How does an antibody grip a helical surface where charged side chains alternate with leucines and exposed loop backbone? That is the problem posed by this site on a putative L-lactate dehydrogenase operon regulatory protein from Pseudomonadota. All structures and outcomes here are computed, and none has been checked by experiment.

Target: MRLADHVVEKLLALVQSRGLQAGQRLPAERQLAEELGVSRTSVREAIQKLASQGVLAARRGDGTYLQSTAPAEWLQDALAPLAA

Starting antibody Fv: VH: QVQLVESGGGSVQPGRSLRLSCEASGFTFSQDFMHWVRQPPGKGLEWVSSITPSGSGTAYADSVKGRFTISRDNARNSLYLQMNSLRLEDTAFYYCAKDAFLGGLNSDDLGYWGQGTLVTVSS VL: QSVLTQPPSASGTPGQRVTISCSGSSSNIGGNPAYWYQQLPGTAPKLLIYRNNRRPSGVPDRFSGSRSGTSASLAISGLRSEDEADYYCAALDDSEDVLVVFGTGTKVTVL

Predicted structure:
Amino acid sequence: MRLADHVVEKLLALVQSRGLQAGQRLPAERQLAEELGVSRTSVREAIQKLASQGVLAARRGDGTYLQSTAPAEWLQDALAPLAA
Amino acid sequence: QVQLVESGGGSVQPGRSLRLSCEASGFTFSQDFMHWVRQPPGKGLEWVSSITPSGSGTAYADSVKGRFTISRDNARNSLYLQMNSLRLEDTAFYYCAKDAFLGGLNSDDLGYWGQGTLVTVSS
Amino acid sequence: QSVLTQPPSASGTPGQRVTISCSGSSSNIGGNPAYWYQQLPGTAPKLLIYRNNRRPSGVPDRFSGSRSGTSASLAISGLRSEDEADYYCAALDDSEDVLVVFGTGTKVTVL
Repeated sequence: MRLADHVVEKLLALVQSRGLQAGQRLPAERQLAEELGVSRTSVREAIQKLASQGVLAARRGDGTYLQSTAPAEWLQDALAPLAA
Repeated sequence: QVQLVESGGGSVQPGRSLRLSCEASGFTFSQDFMHWVRQPPGKGLEWVSSITPSGSGTAYADSVKGRFTISRDNARNSLYLQMNSLRLEDTAFYYCAKDAFLGGLNSDDLGYWGQGTLVTVSS
Repeated sequence: QSVLTQPPSASGTPGQRVTISCSGSSSNIGGNPAYWYQQLPGTAPKLLIYRNNRRPSGVPDRFSGSRSGTSASLAISGLRSEDEADYYCAALDDSEDVLVVFGTGTKVTVL
């Protein structure tokens, strides 16, 4: 398991704990890397994994957004392989 | 206060198994990454294994991959290391360590290690 | 397996400044914060510096850390006899083969 897989779990916990709603923007990658104490490379990789699952949308030059179609039930399905 | 108490170390012959335990208190164990780190007597620190808060994600050093298994029981605040097919080079103090690397910025409970349990593998 | 390279020893007289280098790669120190541990003889390691330059409660401010490029540095100012110990750097690693990497260790001797 790579560092980025742990960062996926941290990002999902952050979304939940901060009550982020669909359409809201996540902190910038550099800020996330600093907050989580990990490399920007691992944050970017984690965002890409969550984007491929439809949880986040990364817009080049504009930031990362929580998808408008990601209800709590759908997030649980996306997390199942990473949580136990 | 954070406390980590390892147990289960001992002397065994090569090829045998041991199971180490670590009992945790003084923090929310289920919300934290945990690590096993070893130190051969008179030598340096070597990362062995890590586990996510839920227990769903694990990582292993190449030297132990396939032989060692990390696990946790969050209801009992316990961390485990199952060590199979032990080799002479596995001889070390084994430390249970609360994560300092992946946690938040605001915790004074970072960086706590147990006092270690000695595993000796000898013929 | 990747390791962080440290000098095997360093020394100074009481009151002097001692620095310990920690050399890594782009996958660890180059992108991830550095951590430092102190290990007094016969004891478990104790966290001395986290997130490059932060001190846990109870660690004196004469201990300081920095990171630049793929290297990190620990500085001990006002060296005291109780600082005689082994010092290890550590970092997370981005690669698949290792999650946490430790330094080779530096024995600090107070002359």

Binder residues are marked heavy or light and numbered sequentially along each chain; all others are the target's. Each variant comes from the parent, the best design so far. Initially, heavy F33, T52 and L102 surround target H6, while the light chain reaches target R2, L3 and the stretch from E34 to S39.

What do light R51->A and light L99->F do together?

Result: The modelled interface deteriorates sharply, with no reliable placement on the target. Alanine cannot reproduce light R51's hydrogen bonds to the E34 and E35 backbone, and phenylalanine may crowd L3 and H6, where light L99 rests.

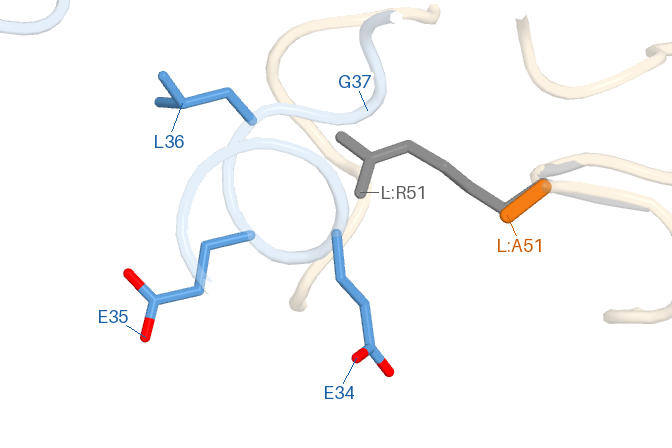
Light R51->A overlaid near E34 to G37, with the old side chain gray, the new orange and target residues blue. Only one of the repeated predictions is pictured each time, with dashes for its possible hydrogen bonds; only those that persist from model to model count as bonds in the text.

How does a variant with heavy D32->E, heavy N106->D and light R51->K fare?

Result: It is expected to be a far weaker binder. Of these positions, only light 51 steadily touches the target in the parent. Lysine keeps its charge with less reach, but the uncertain docking leaves the cause open.

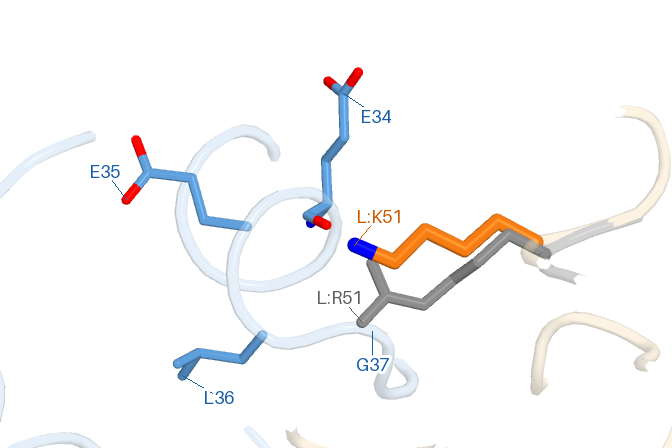
Light R51->K beside target E34, E35, L36 and G37.

What follows from heavy Q31->L with heavy P53->S?

Result: The modelled interaction gets much weaker, and no dependable pose emerges. The parent's contacts do not explain this: heavy Q31 has no steady partner, and heavy P53 only grazes E9.

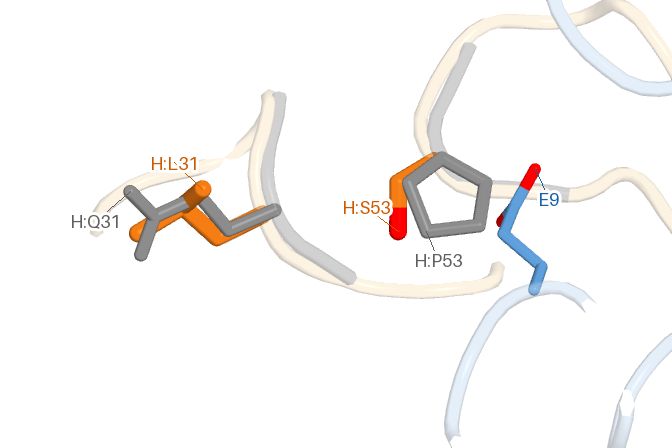
Heavy P53->S and Q31->L overlaid, with target E9.

What if heavy Q31->L accompanies light R51->K?

Result: The pair is expected to hurt badly. The light chain's hold on the E34 and E35 backbone may be disturbed, but the complex is too uncertain to tell.

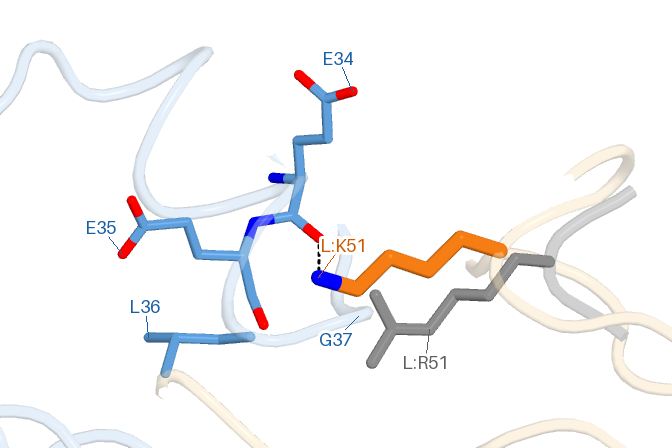
Light R51->K facing target E34 to G37.

How do heavy T52->D, heavy G103->S and light N32->Y perform?

Result: The modelled interface deteriorates greatly, leaving the docking unresolved. The swaps put charge against H6, add a side chain near K10 and L36, and replace a hydrogen-bond partner of the S39 backbone with a bulky ring. Any could be responsible.

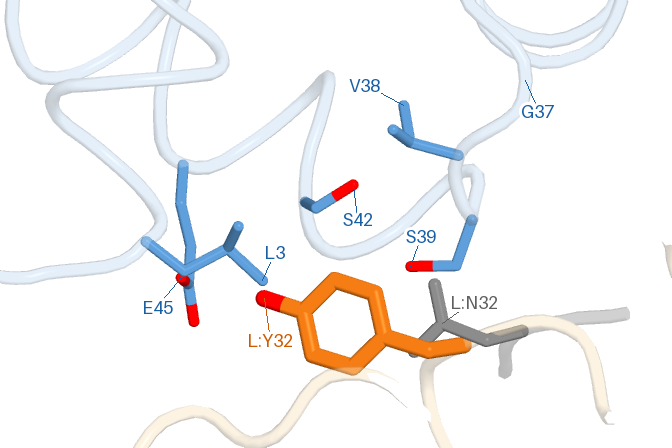
Light N32->Y near target L3, G37, V38 and S39.

What comes of pairing heavy Q31->L with heavy N106->D?

Result: A much weaker binder is expected, without a trustworthy pose. Neither original residue touches the target consistently, so the contacts offer no explanation.

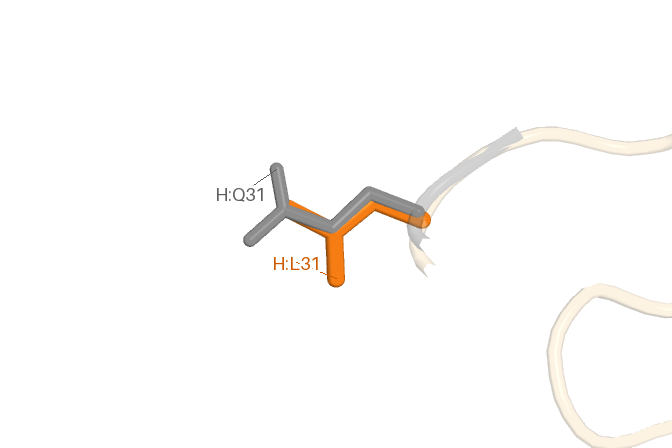
Heavy Q31->L overlaid, with no target residue close enough to draw.

What happens with light Y35->S, R51->D and D94->P?

Result: The modelled interaction gets far weaker, and its geometry is unclear. Light Y35 only brushes G37, but aspartate at light 51 probably repels E34 and E35. Proline also removes groups available to light D94 for hydrogen bonding, in its case with R2 and S39.

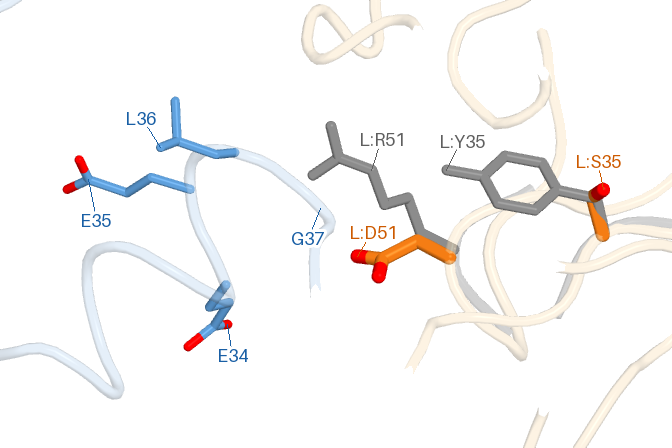
Light R51->D and Y35->S overlaid near target E34 to G37.

How does CDR-L3 respond to light D93->M, S95->W and E96->D?

Result: These swaps are expected to hurt severely, and the antibody finds no convincing position. Larger side chains replace glancing contacts with L3 and R2, while the acid resting against R2 shortens. Crowding or lost reach is plausible.

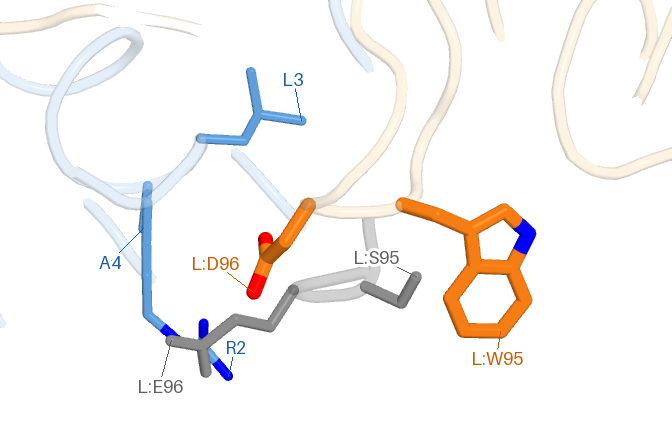
Light E96->D and S95->W beside target R2, L3 and A4.

What about heavy S54->Y, heavy S56->E and light D93->N?

Result: The modelled interface deteriorates steeply, with no credible arrangement. Both serines skim E9, where a ring might clash and another acid might be repelled. Light D93 has only a marginal contact with L3.

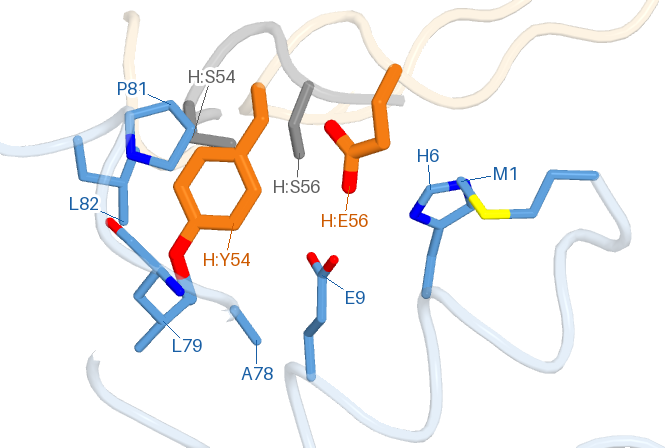
Heavy S54->Y and S56->E near target H6, E9, L79 and L82.

What do heavy P53->S, S56->I and N106->D bring?

Result: The modelled interaction gets stronger, and this variant becomes the parent. In CDR-H2, heavy S53 and S54 gain backbone hydrogen bonds to E9, plausibly because replacing proline frees an amide NH and relaxes the loop. Heavy I56 trades a faint E9 contact for packing against Q76 and L79. Heavy D106 has no steady partner, and heavy L102 loses its H6 packing. No swap earns sole credit, and two appeared in earlier losing combinations.

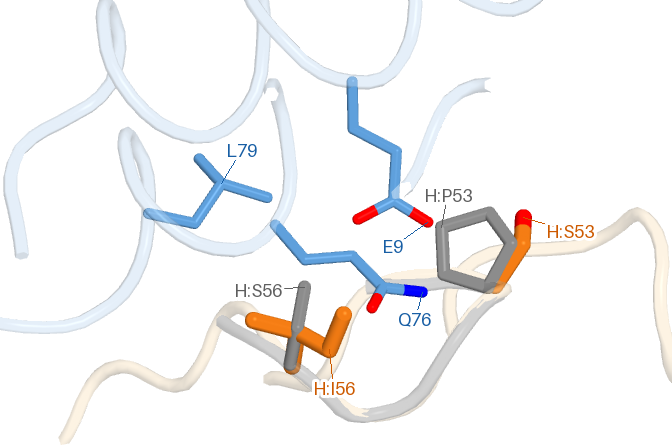
Heavy S56->I and P53->S overlaid, with target E9, Q76 and L79.

Where do heavy D32->E and light D97->Y lead?

Result: The modelled interface improves, and both swaps carry forward. Neither position has a steady target contact before or after, so the gain is unexplained.

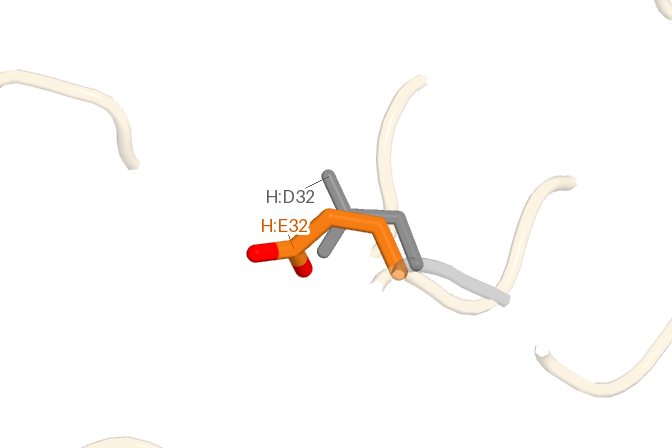
Heavy D32->E, with no target residue within drawing range.

How does this parent take heavy Q31->L, light N32->L and light R51->K?

Result: The variant is expected to be a weaker binder. In a shifted pose, heavy L31 meets A13, Q16 and S17, and light K51 retains the bonds to the E34 and E35 backbone. However, light L32 gives up the S39 hydrogen bond, heavy I56 leaves L75, and heavy L102 leaves L3 and V38. These losses may outweigh the gains.

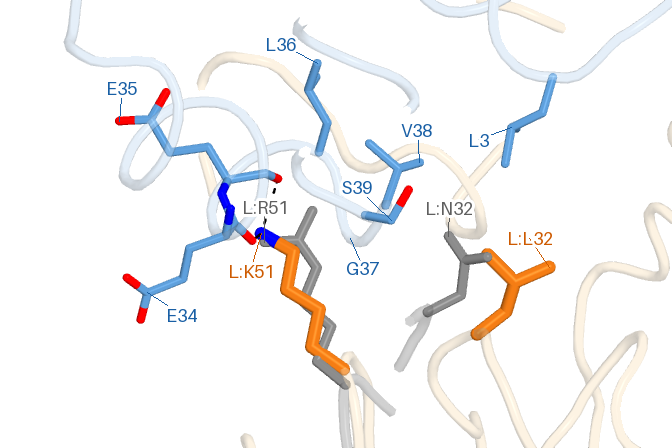
Light R51->K and N32->L near target L3 and E34 to S39.

What is the effect of heavy Q31->L with light Y97->D?

Result: The modelled interaction gets weaker, so the parent stays. Heavy 31 loses a fleeting touch on K10, and light 97 has no steady contact either way, which explains little.

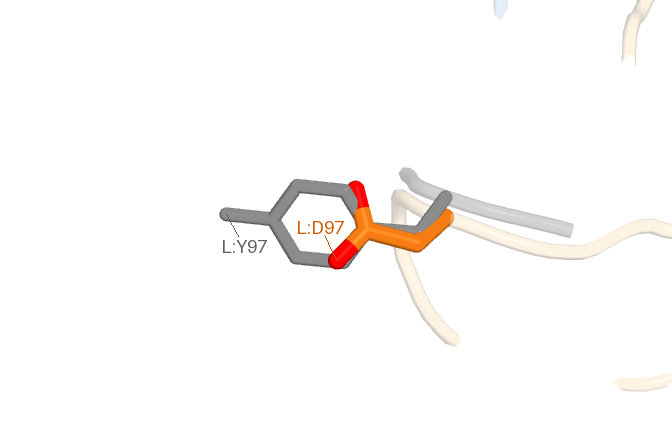
Light Y97->D, with no target residue near enough to show.

What about combining light N32->L, R51->K and Y97->D?

Result: Together they are expected to help, giving a new parent. The pose shifts. Light K51 hydrogen-bonds to the E35 backbone and lies against E35 and L36, while the restored light D97 bonds to the M1 backbone. Light L32 again loses the S39 bond and only skirts L3 and G37. Heavy E32 gains a salt bridge with K10. Each swap was just in a losing variant containing heavy L31, so the benefit seems to depend on the combination.

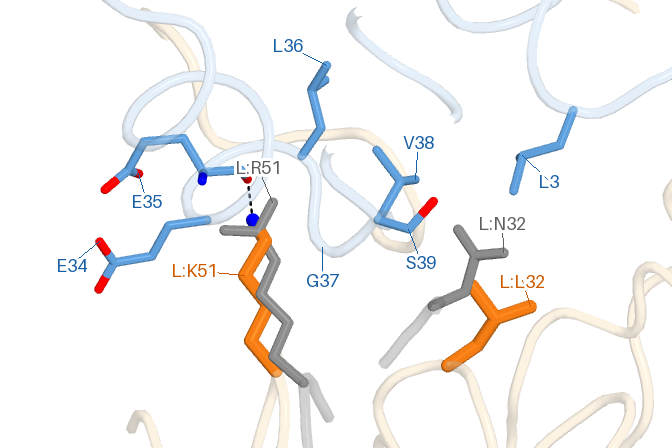
Light R51->K and N32->L with target L3, E35, L36, G37 and S39.

What changes with heavy Q31->L, L102->W and L105->Y?

Result: Predicted binding is essentially unchanged, and the parent is kept. Heavy L31 adds Q16 to its contacts, and heavy W102 adds V7 and V38. Heavy Y105 exchanges L36 for a patch including L14, R18 and L32, and hydrogen-bonds to target Q31. Heavy T52 loses its H6 packing, which may offset the broader coverage.

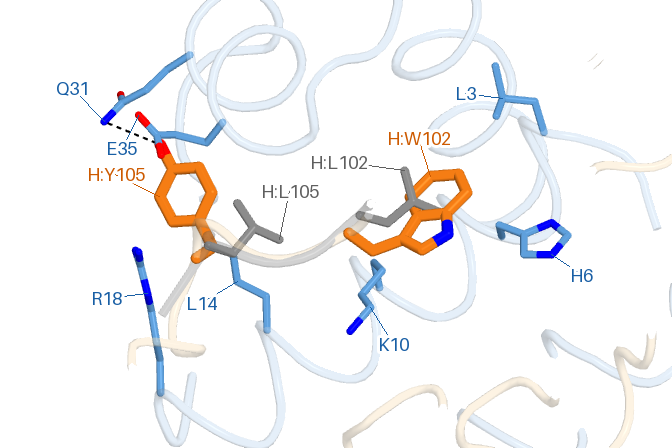
Heavy L105->Y and L102->W among target L3, H6, K10, L14, R18 and Q31.

The best design carries heavy D32->E, P53->S, S56->I and N106->D with light N32->L and R51->K. Its interface is confidently modelled, and it is expected to be a far stronger binder than the start.

Final design: VH: QVQLVESGGGSVQPGRSLRLSCEASGFTFSQEFMHWVRQPPGKGLEWVSSITSSGIGTAYADSVKGRFTISRDNARNSLYLQMNSLRLEDTAFYYCAKDAFLGGLDSDDLGYWGQGTLVTVSS VL: QSVLTQPPSASGTPGQRVTISCSGSSSNIGGLPAYWYQQLPGTAPKLLIYKNNRRPSGVPDRFSGSRSGTSASLAISGLRSEDEADYYCAALDDSEDVLVVFGTGTKVTVL

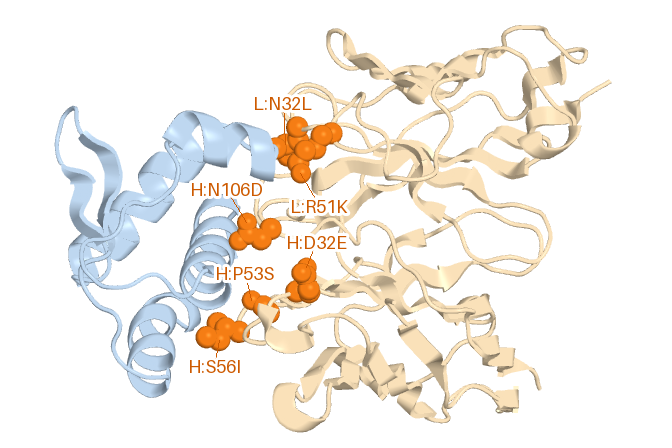
The final complex, target pale blue and binder pale orange, with changed side chains as orange spheres.

The predictions favor small hydrogen-bonding residues at heavy 52 to 54 around target E9, flanked by hydrophobic packing: heavy F33 and L102 on H6 and K10, heavy I56 on L79, L82 and A83, heavy L105 on L36, and light V98 on R2, L3 and H6. They also favor complementary charges, with heavy E32 facing K10, heavy D106 facing R18, and light R54 facing E34 and E35. A basic donor at light 51 holds the E35 backbone, and light D97 holds that of M1.

Combinations that remove the positive charge at light 51, or put acids and bulk beside E9, are disfavored. Leucine at heavy 31 never features in an improvement, and the variant with larger CDR-H3 aromatics gains nothing overall. Because no swap is tried alone, these preferences are best read as properties of combinations.